# Nanobody substitutions against phosphopantetheine adenylyltransferase

The target is phosphopantetheine adenylyltransferase from Thermoproteaceae: MLRAKSMRKVAVGGTFDTLHTGHTALLFTALNYGRKVLVGVTSDEFAQAYKAYKVKPLKIRLLNLRSLIKELGGNDRDVIIDVINDPYGPTIVDPTIDAIVVSLETLPRAIEINNLRRERGLRPLYIIAVPIIKDGFGNKISSTLIRDRTGTRELNG

The starting nanobody, numbered sequentially along its chain, is: QVQLVETGGGLVQPGGSLRLSCTASGFTFSNFDMHWVRQAPGKGLEWLSGIFALGDYTFYADSVKGRFTISRDNAKNTLYLQMNSLQPDDTAVYFCAKVLLTWFDMTPLYWGQGTQVTVSS

This is the structural model for those sequences.
């Protein structure tokens, strides 16, 4: 079992356009375990190209994010915001990230990230999976919390 | 114009096999993750399988793991689904989908017209 503030830097992300319980769960998890939290926020171009609805400008979405951090008891000094334009952001290049927070539906990307990190000589990230009630395809999902740094090994067998 | 065209559906007996194809145009196919989903009569969409843009990683729903194989040929802008050991419950319209998948978000962007697969004696 991971202890609070046990990780040097934890990666989490979102568009943070309209806040919902999924954002809260993922961000709270990152804030609980990370002494520093890197929050990937999608750029306007990246977000709009991949969302069916009109997203708010980045400046507004950043205000939403900062408000949520305060609500969750986070300290702005411990949060690093990185604007991302691709599915990986800094997760495949930053050696100081120790863990990544995902949902069950986004877990495959985190496993790929660890494969890419290995190819680049970086340590694999702990994968902290948070159950989400509903995925993007509307599938019924068993809620299972997976908190293990060996996600890549588990996938391989 | 983004277009996804599924082919290869048809009527097959239980235990049989089919290979579906999805030809993409109007976008840089090699830059995007691709998925297969299906819709059985009177049911919602069911996710089946995904493959990352470079083809380096594939993943499957439990219901099809071991029977279905997703693959892609980026030079031909084509996505494939090899379906083996088909059962009547596999009867559905099958769609390929252009999907964004980051570590924090999965967003389906487009899907095609679909191809009918019917598994019946």
């Amino acid at each position: 079992m991971l202890r609070a503030k046990s990780m040097r830097k934890v990666a989490v992300g979102g568009t943070f356009d309209t806040l919902h319980t999924g954002h809260t769960a993922l961000l709270f998890t990152a804030l609980n375990y990370g002494r520093k939290v890197l929050v990937g926020v999608t750029s306007d171009e990246f977000a709009q190209a991949y969302k069916a609805y009109k997203v708010k400008p980045l400046k507004i979405r950043l205000l939403n994010l900062r408000s949520l951090i305060k609500e969750l008891g986070g300290n702005d000094r411990d949060v690093i915001i990185d604007v991302i334009n691709d599915p990986y952001g800094p997760t495949i290049v930053d050696p100081t990230i120790d863990a990544i927070v995902v949902s069950l539906e986004t877990l495959p990307r985190a496993i790929e990230i660890n494969n890419l990190r290995r190819e680049r000589g970086l340590r694999p990230l702990y994968i902290i999976a948070v159950p989400i009630i509903k995925d993007g395809f509307g599938n019924k999902i068993s809620s299972t919390l997976i908190r293990d740094r060996t996600g890549t090994r588990e996938l391989n067998g | 114009q983004v277009q996804l065209v599924e082919t290869g559906g048809g009527l097959v007996q239980p235990g049989g096999s089919l290979r579906l194809s999805c030809t993409a145009s109007g976008f840089t196919f090699s830059n995007f993750d691709m998925h297969w989903v299906r819709q059985a009569p009177g049911k919602g969409l069911e996710w089946l399988s995904g493959i990352f843009a470079l083809g380096d990683y594939t993943f499957y729903a439990d219901s099809v793991k071991g029977r279905f194989t997703i693959s892609r040929d980026n030079a031909k802008n084509t996505l494939y689904l090899q379906m083996n050991s088909l059962q009547p419950d596999d009867t559905a319209v099958y769609f390929c989908a252009k999907v964004l998948l980051t570590w924090f978000d999965m967003t389906p962007l487009y899907w095609g017209q679909g191809t009918q697969v019917t598994v019946s004696s």

Every structure and binding verdict here comes from computation, not measurement.

## Trial 1: D33G

Looking at D33G in CDR1, the predicted binding verdict is strongly unfavorable. The binder's Asp33 forms a salt bridge with target Arg109. Glycine removes the carboxylate, and the variant cannot be placed reliably, which suggests that the bridge is an anchor. The starting design remains the template, meaning the best design so far.

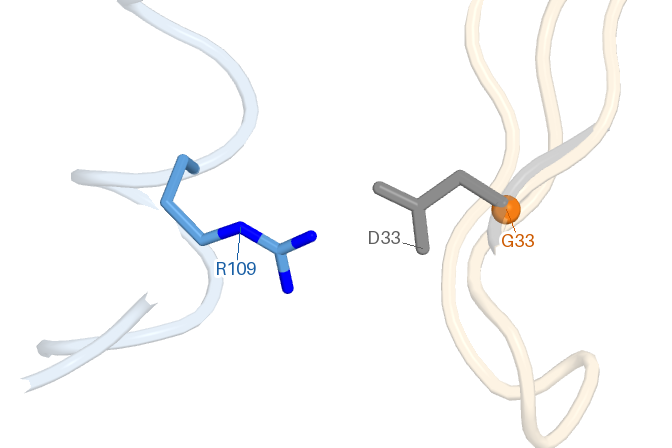
D33G laid onto the earlier design's pose, with the old side chain gray, the new residue orange and target Arg109 blue. Here and below, any dashes link polar atoms that lie close in one sampled model; the discussion ignores those that don't recur across predictions.

## Trial 2: L101M

For L101M in CDR3, predicted affinity goes up. Like leucine, the binder's Met101 rests against target Thr106 and makes a backbone hydrogen bond to target Arg109. The longer, flexible side chain also reaches target Pro108, which may outweigh the loss of a contact between binder Trp103 and target Ile113. L101M joins the template.

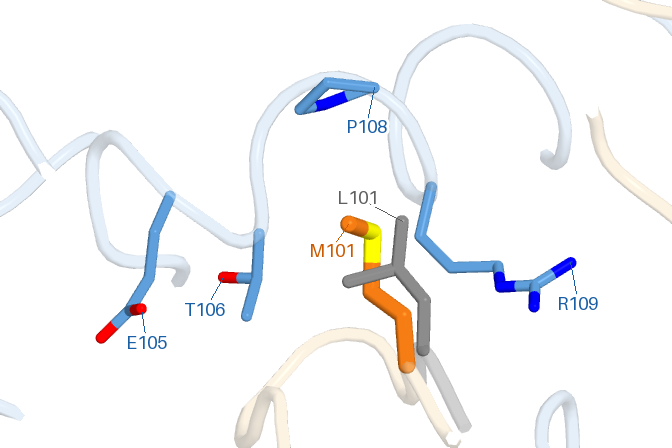
L101M with target Glu105, Thr106, Pro108 and Arg109.

## Trial 3: D105E

The D105E variant, set against the template, is predicted to be a stronger binder. This CDR3 residue keeps its salt bridge to target Lys51, adds hydrogen bonds to target Thr15 and Tyr50, and lies against that tyrosine. The extra methylene probably brings these partners within reach.

The binder also shifts, bringing its framework Val37 and Leu45 against target Leu145 and Ser142, respectively. D105E is carried forward.

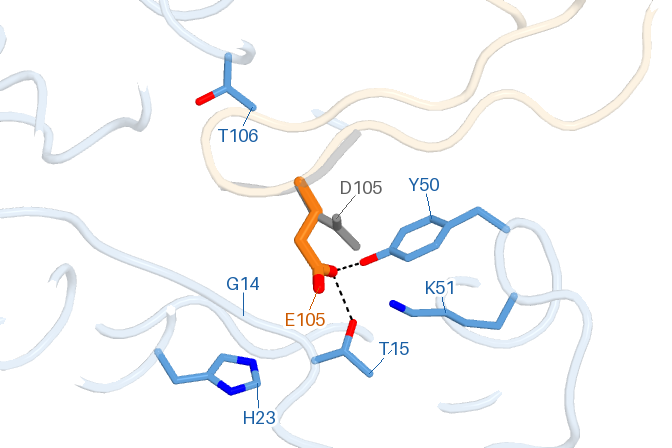
D105E with target Thr15, Tyr50 and Lys51.

## Trial 4: E105Y

For variant E105Y, computed affinity is far lower than the template's. The new tyrosine touches target Thr15 and hydrogen-bonds to target Tyr53, but the pose moves and the salt bridge to target Lys51 disappears, along with the earlier hydrogen bonds. A neutral ring seems a poor replacement for an acid here, so the template keeps glutamate.

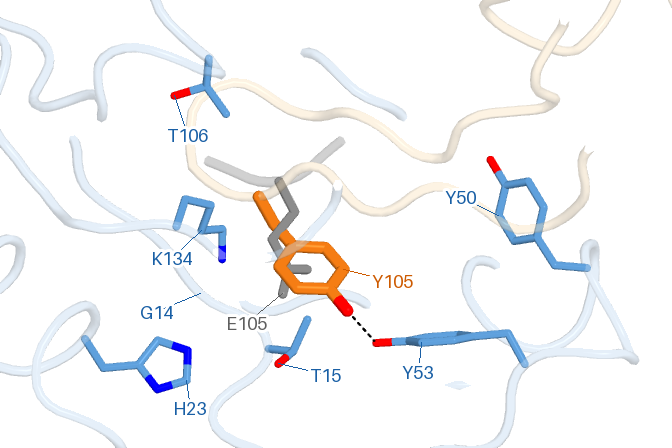
E105Y with target Thr15, Tyr50 and Tyr53.

## Trial 5: D33E

With D33E, the computed verdict on binding is strongly unfavorable. The binder's Glu33 still pairs with target Arg109, but the nanobody moves and loses its framework contacts with target Ser142 and Leu145. Charge alone is apparently not enough: the lengthening that helps at binder position 105 may upset the spacing here. Asp33 stays.

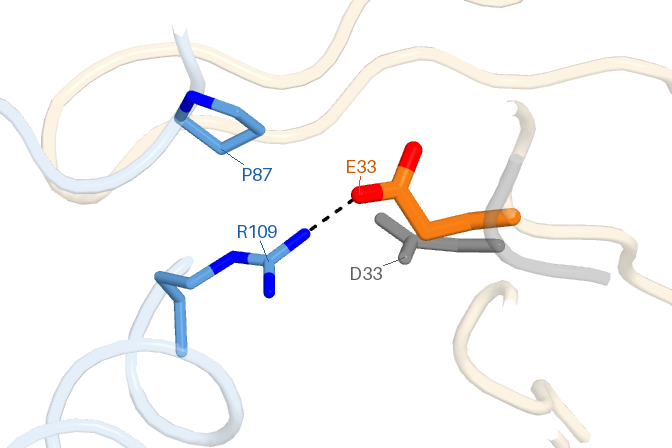
D33E with target Pro87 and Arg109.

## Trial 6: Y57W

Y57W in CDR2 sends predicted affinity sharply down. The binder's Tyr57 lies across target Pro108, Ile111 and Glu112, whereas tryptophan meets target Asn115 in an altered pose. The indole is probably too bulky for the surface that the smaller ring covers, and the template is unchanged.

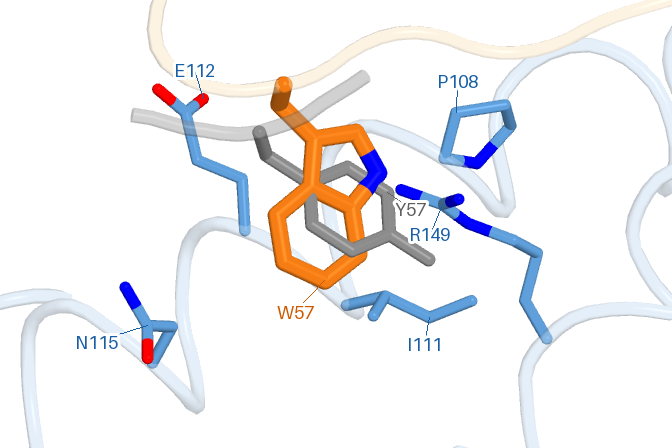
Y57W with target Pro108, Ile111, Glu112 and Asn115.

## Trial 7: F52A

Set against the template, the F52A variant is expected to bind far more weakly. In CDR2, Phe52 sits against Pro108, Arg109 and Glu112 of a target helix. Alanine yields no dependable model of the complex, plausibly because a methyl group cannot replace that broad packing surface. Phe52 is retained.

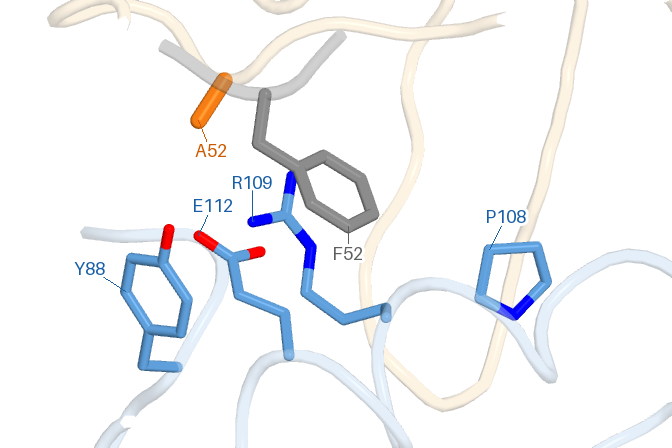
F52A with target Pro108, Arg109 and Glu112.

## Trial 8: F104L

Variant F104L has much lower modelled affinity than the template. In CDR3, Phe104 covers target Gly13 and Gly14 and reaches target Thr42 and Ile84. Glycines leave the backbone exposed, which can suit a flat ring.

Leucine keeps the glycine contacts, but in a shifted pose it trades the others for target Val12, Phe16 and Leu26, plus a backbone hydrogen bond to target Ser103. Hydrophobicity alone seems insufficient, and F104L is dropped.

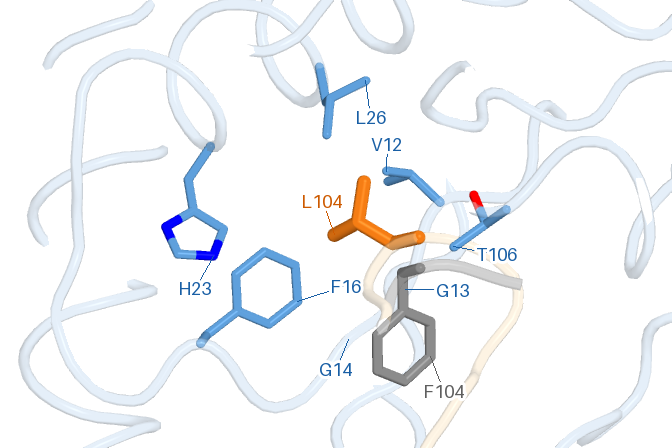
F104L with target Val12, Gly13, Gly14, Phe16 and Leu26.

## Trial 9: F104N and P108L

Looking at F104N and P108L together in CDR3, the predicted binding verdict is strongly unfavorable. The binder's Asn104 hydrogen-bonds to the backbone of target Gly13 and touches target Leu26, giving up the ring's packing. As the pose changes, binder position 108 moves from target Thr144 to target Phe137. Losing the ring is a plausible cause, but the two effects cannot be separated. Neither substitution is kept.

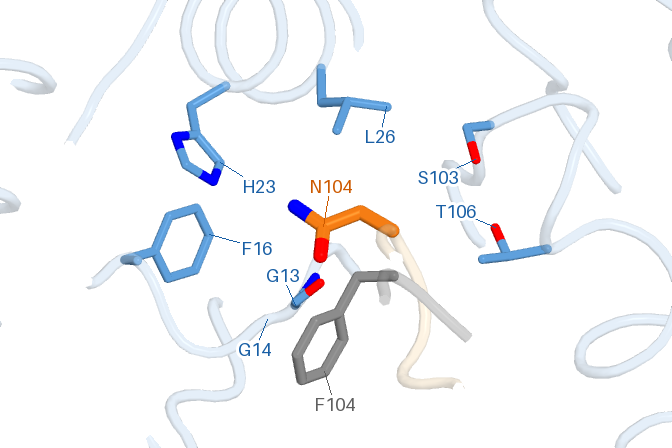
F104N with target Gly13, Gly14 and Leu26.

## Trial 10: G55T and Y57F

With G55T and Y57F in CDR2, predicted affinity rises. The binder's Gly55 has no consistent partner, while threonine hydrogen-bonds to target Glu112 and nestles against both it and target Leu116. The binder's Phe57 keeps tyrosine's contacts with target Pro108, Ile111 and Glu112, so the hydroxyl looks dispensable. Neither substitution is tested alone, so the credit belongs to the pair, and both enter the template.

Elsewhere, binder Leu54 gains target Tyr88, and binder Val37 and Pro108 meet target Phe137. The framework contacts with target Leu145 and the hydrogen bond to target Ser142 go, suggesting that they are not essential.

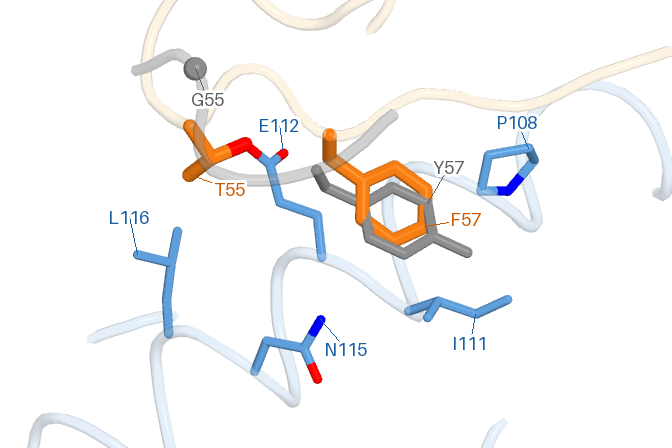
G55T and Y57F with target Pro108, Ile111, Glu112 and Leu116.

## Trial 11: F104H

The F104H variant is modelled as a weaker binder than the template. Histidine hydrogen-bonds to the backbone of target Gly13 and settles among target Phe16, His23, Leu26 and Val102, leaving target Thr42 and Ile84. The shift also takes binder Thr102 off target Phe46 and Pro87. A smaller, more polar ring may seat the loop less well, so phenylalanine stays.

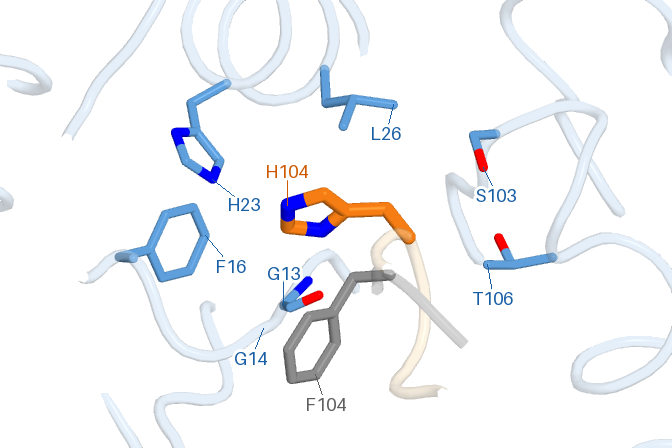
F104H with target Gly13, Phe16, His23 and Leu26.

## Trial 12: T107Q

For variant T107Q in CDR3, computed affinity is similar to the template's. The binder's Thr107 hydrogen-bonds to target Lys51, while glutamine finds no lasting contact. That bond seems to add little, perhaps because binder Glu105 already engages the lysine. The template keeps threonine.

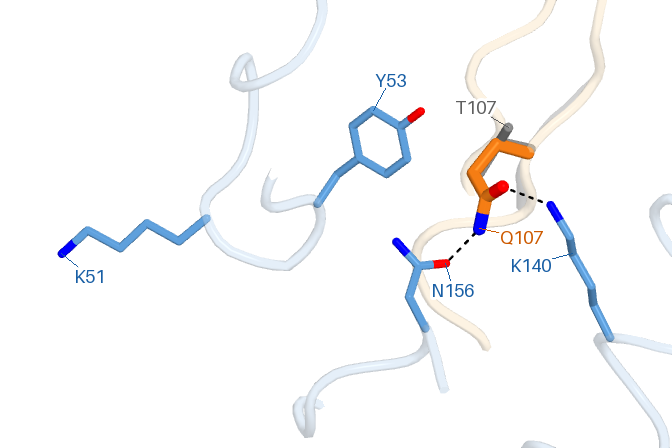
T107Q with target Lys51 and Tyr53.

## Trial 13: D33K

For D33K, the predicted binding verdict is strongly unfavorable. Lysine puts a positive charge where binder Asp33 pairs with target Arg109, and no trustworthy pose emerges. Repulsion is a likely contributor. Together with the glycine and glutamate results, this argues for a short acid, and Asp33 remains.

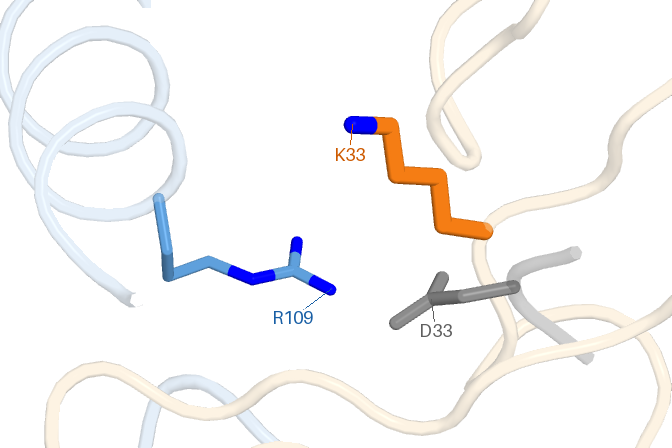
D33K with target Arg109.

## Trial 14: L109Y

L109Y in CDR3 leaves predicted affinity about flat. The binder's Leu109 leans on target Tyr50, and tyrosine does the same while also reaching target Lys51. The added contact brings no evident benefit, so leucine stays.

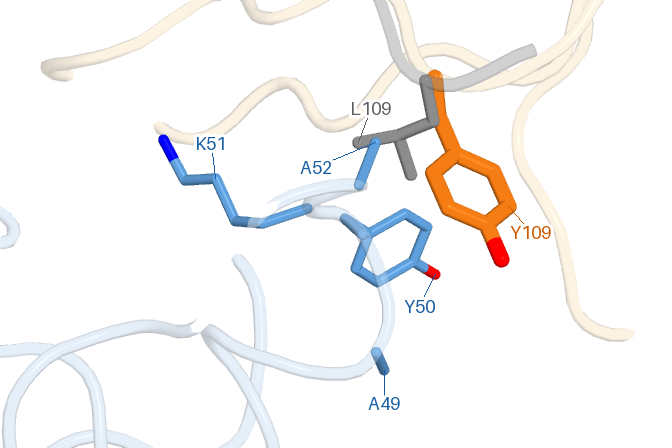
L109Y with target Tyr50 and Lys51.

## Trial 15: L54T

Compared with the template, the L54T variant is predicted to bind more weakly. In CDR2, Leu54 rests against target Tyr88, which the shorter, more polar threonine only grazes. Reduced hydrophobic contact probably explains the drop, even though binder Trp103 gains target Pro87. The template keeps leucine.

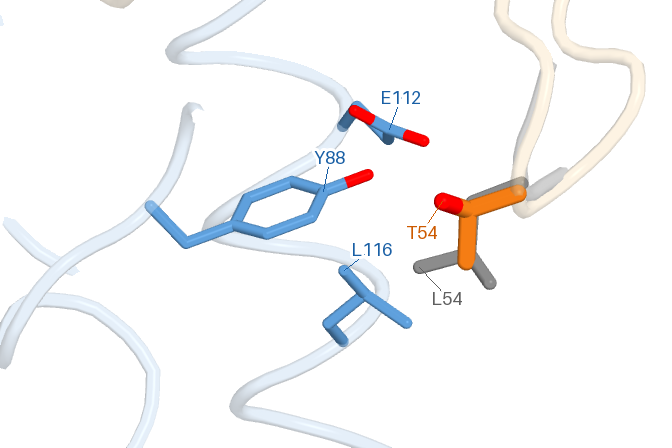
L54T with target Tyr88, Glu112 and Leu116.

## Trial 16: F52W and Y110L

The variant carrying F52W and Y110L has far lower computed affinity than the template. Like phenylalanine, binder Trp52 touches target Pro108, Arg109 and Glu112, and CDR3 position 110 has no stable target contact before or after. Binder Met101 loses target Pro108, but the contacts do not readily explain so large a drop, and neither substitution can be singled out. Both are dropped.

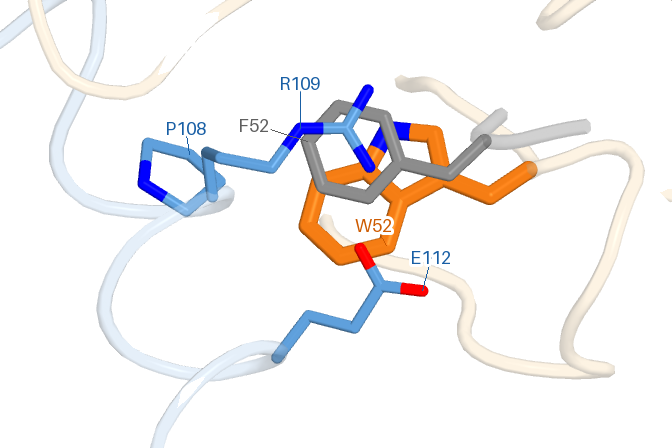
F52W with target Pro108, Arg109 and Glu112.

## Trial 17: F104W

Looking at F104W, the predicted binding verdict is neutral. Tryptophan preserves phenylalanine's contacts with target Gly13, Gly14, Thr42 and Ile84, which leucine, asparagine and histidine do not fully manage. This supports a preference for a large hydrophobic aromatic. With no clear gain, the template keeps Phe104.

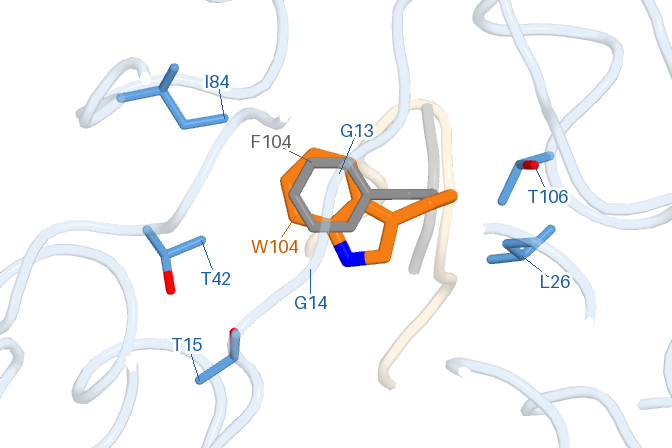
F104W with target Gly13, Gly14, Thr42 and Ile84.

## Trial 18: L54K and L100F

With L54K in CDR2 and L100F in CDR3, predicted affinity stays about level. The binder's Lys54 still lies against target Tyr88, presumably through its long aliphatic stem, and binder Phe100 keeps leucine's contacts with target Phe46 and Tyr50. The pair is tolerated, although opposing effects could be cancelling, and it is not carried forward.

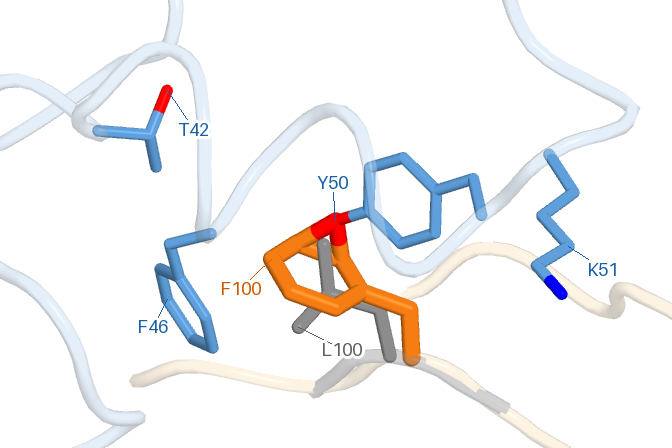
L100F with target Phe46 and Tyr50.

## What the target wants from a binder

The best design combines G55T, Y57F, L101M and D105E. Its interface is confidently modelled, and it is predicted to bind far better than the start.

Its sequence is: QVQLVETGGGLVQPGGSLRLSCTASGFTFSNFDMHWVRQAPGKGLEWLSGIFALTDFTFYADSVKGRFTISRDNAKNTLYLQMNSLQPDDTAVYFCAKVLMTWFEMTPLYWGQGTQVTVSS

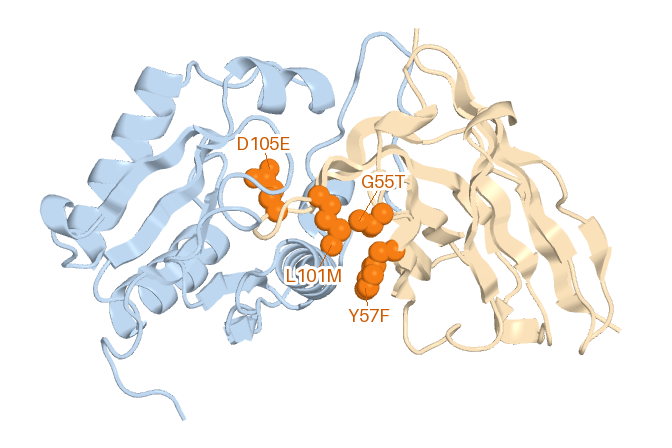
The whole final complex, with the target pale blue, the binder pale orange and side chains that differ from the start as orange spheres.

Along the target surface from Pro108 to Leu116, the predictions favor aspartate at binder position 33 to pair with target Arg109, phenyl rings at 52 and 57, and methionine at 101. Threonine at 55, tested only alongside Phe57, supplies a hydrogen bond to target Glu112. Binder position 54 appears to need enough aliphatic length to reach target Tyr88.

In CDR3, they favor phenylalanine or tryptophan at 104, over target Gly13 and Gly14, and glutamate at 105, reaching target Thr15 and Lys51. The binder's Trp103 sits among target Val12, Ile84, Tyr88, Ile100 and Val102 and looks central, though no trial varies it. Binder positions 107 and 109 tolerate the substitutions tried.

The predictions argue against removing, lengthening or reversing the acid at binder position 33, and against alanine at 52, tryptophan at 57, smaller side chains at 104 and tyrosine at 105. They favor modest extensions that preserve the existing salt bridges and aromatic packing.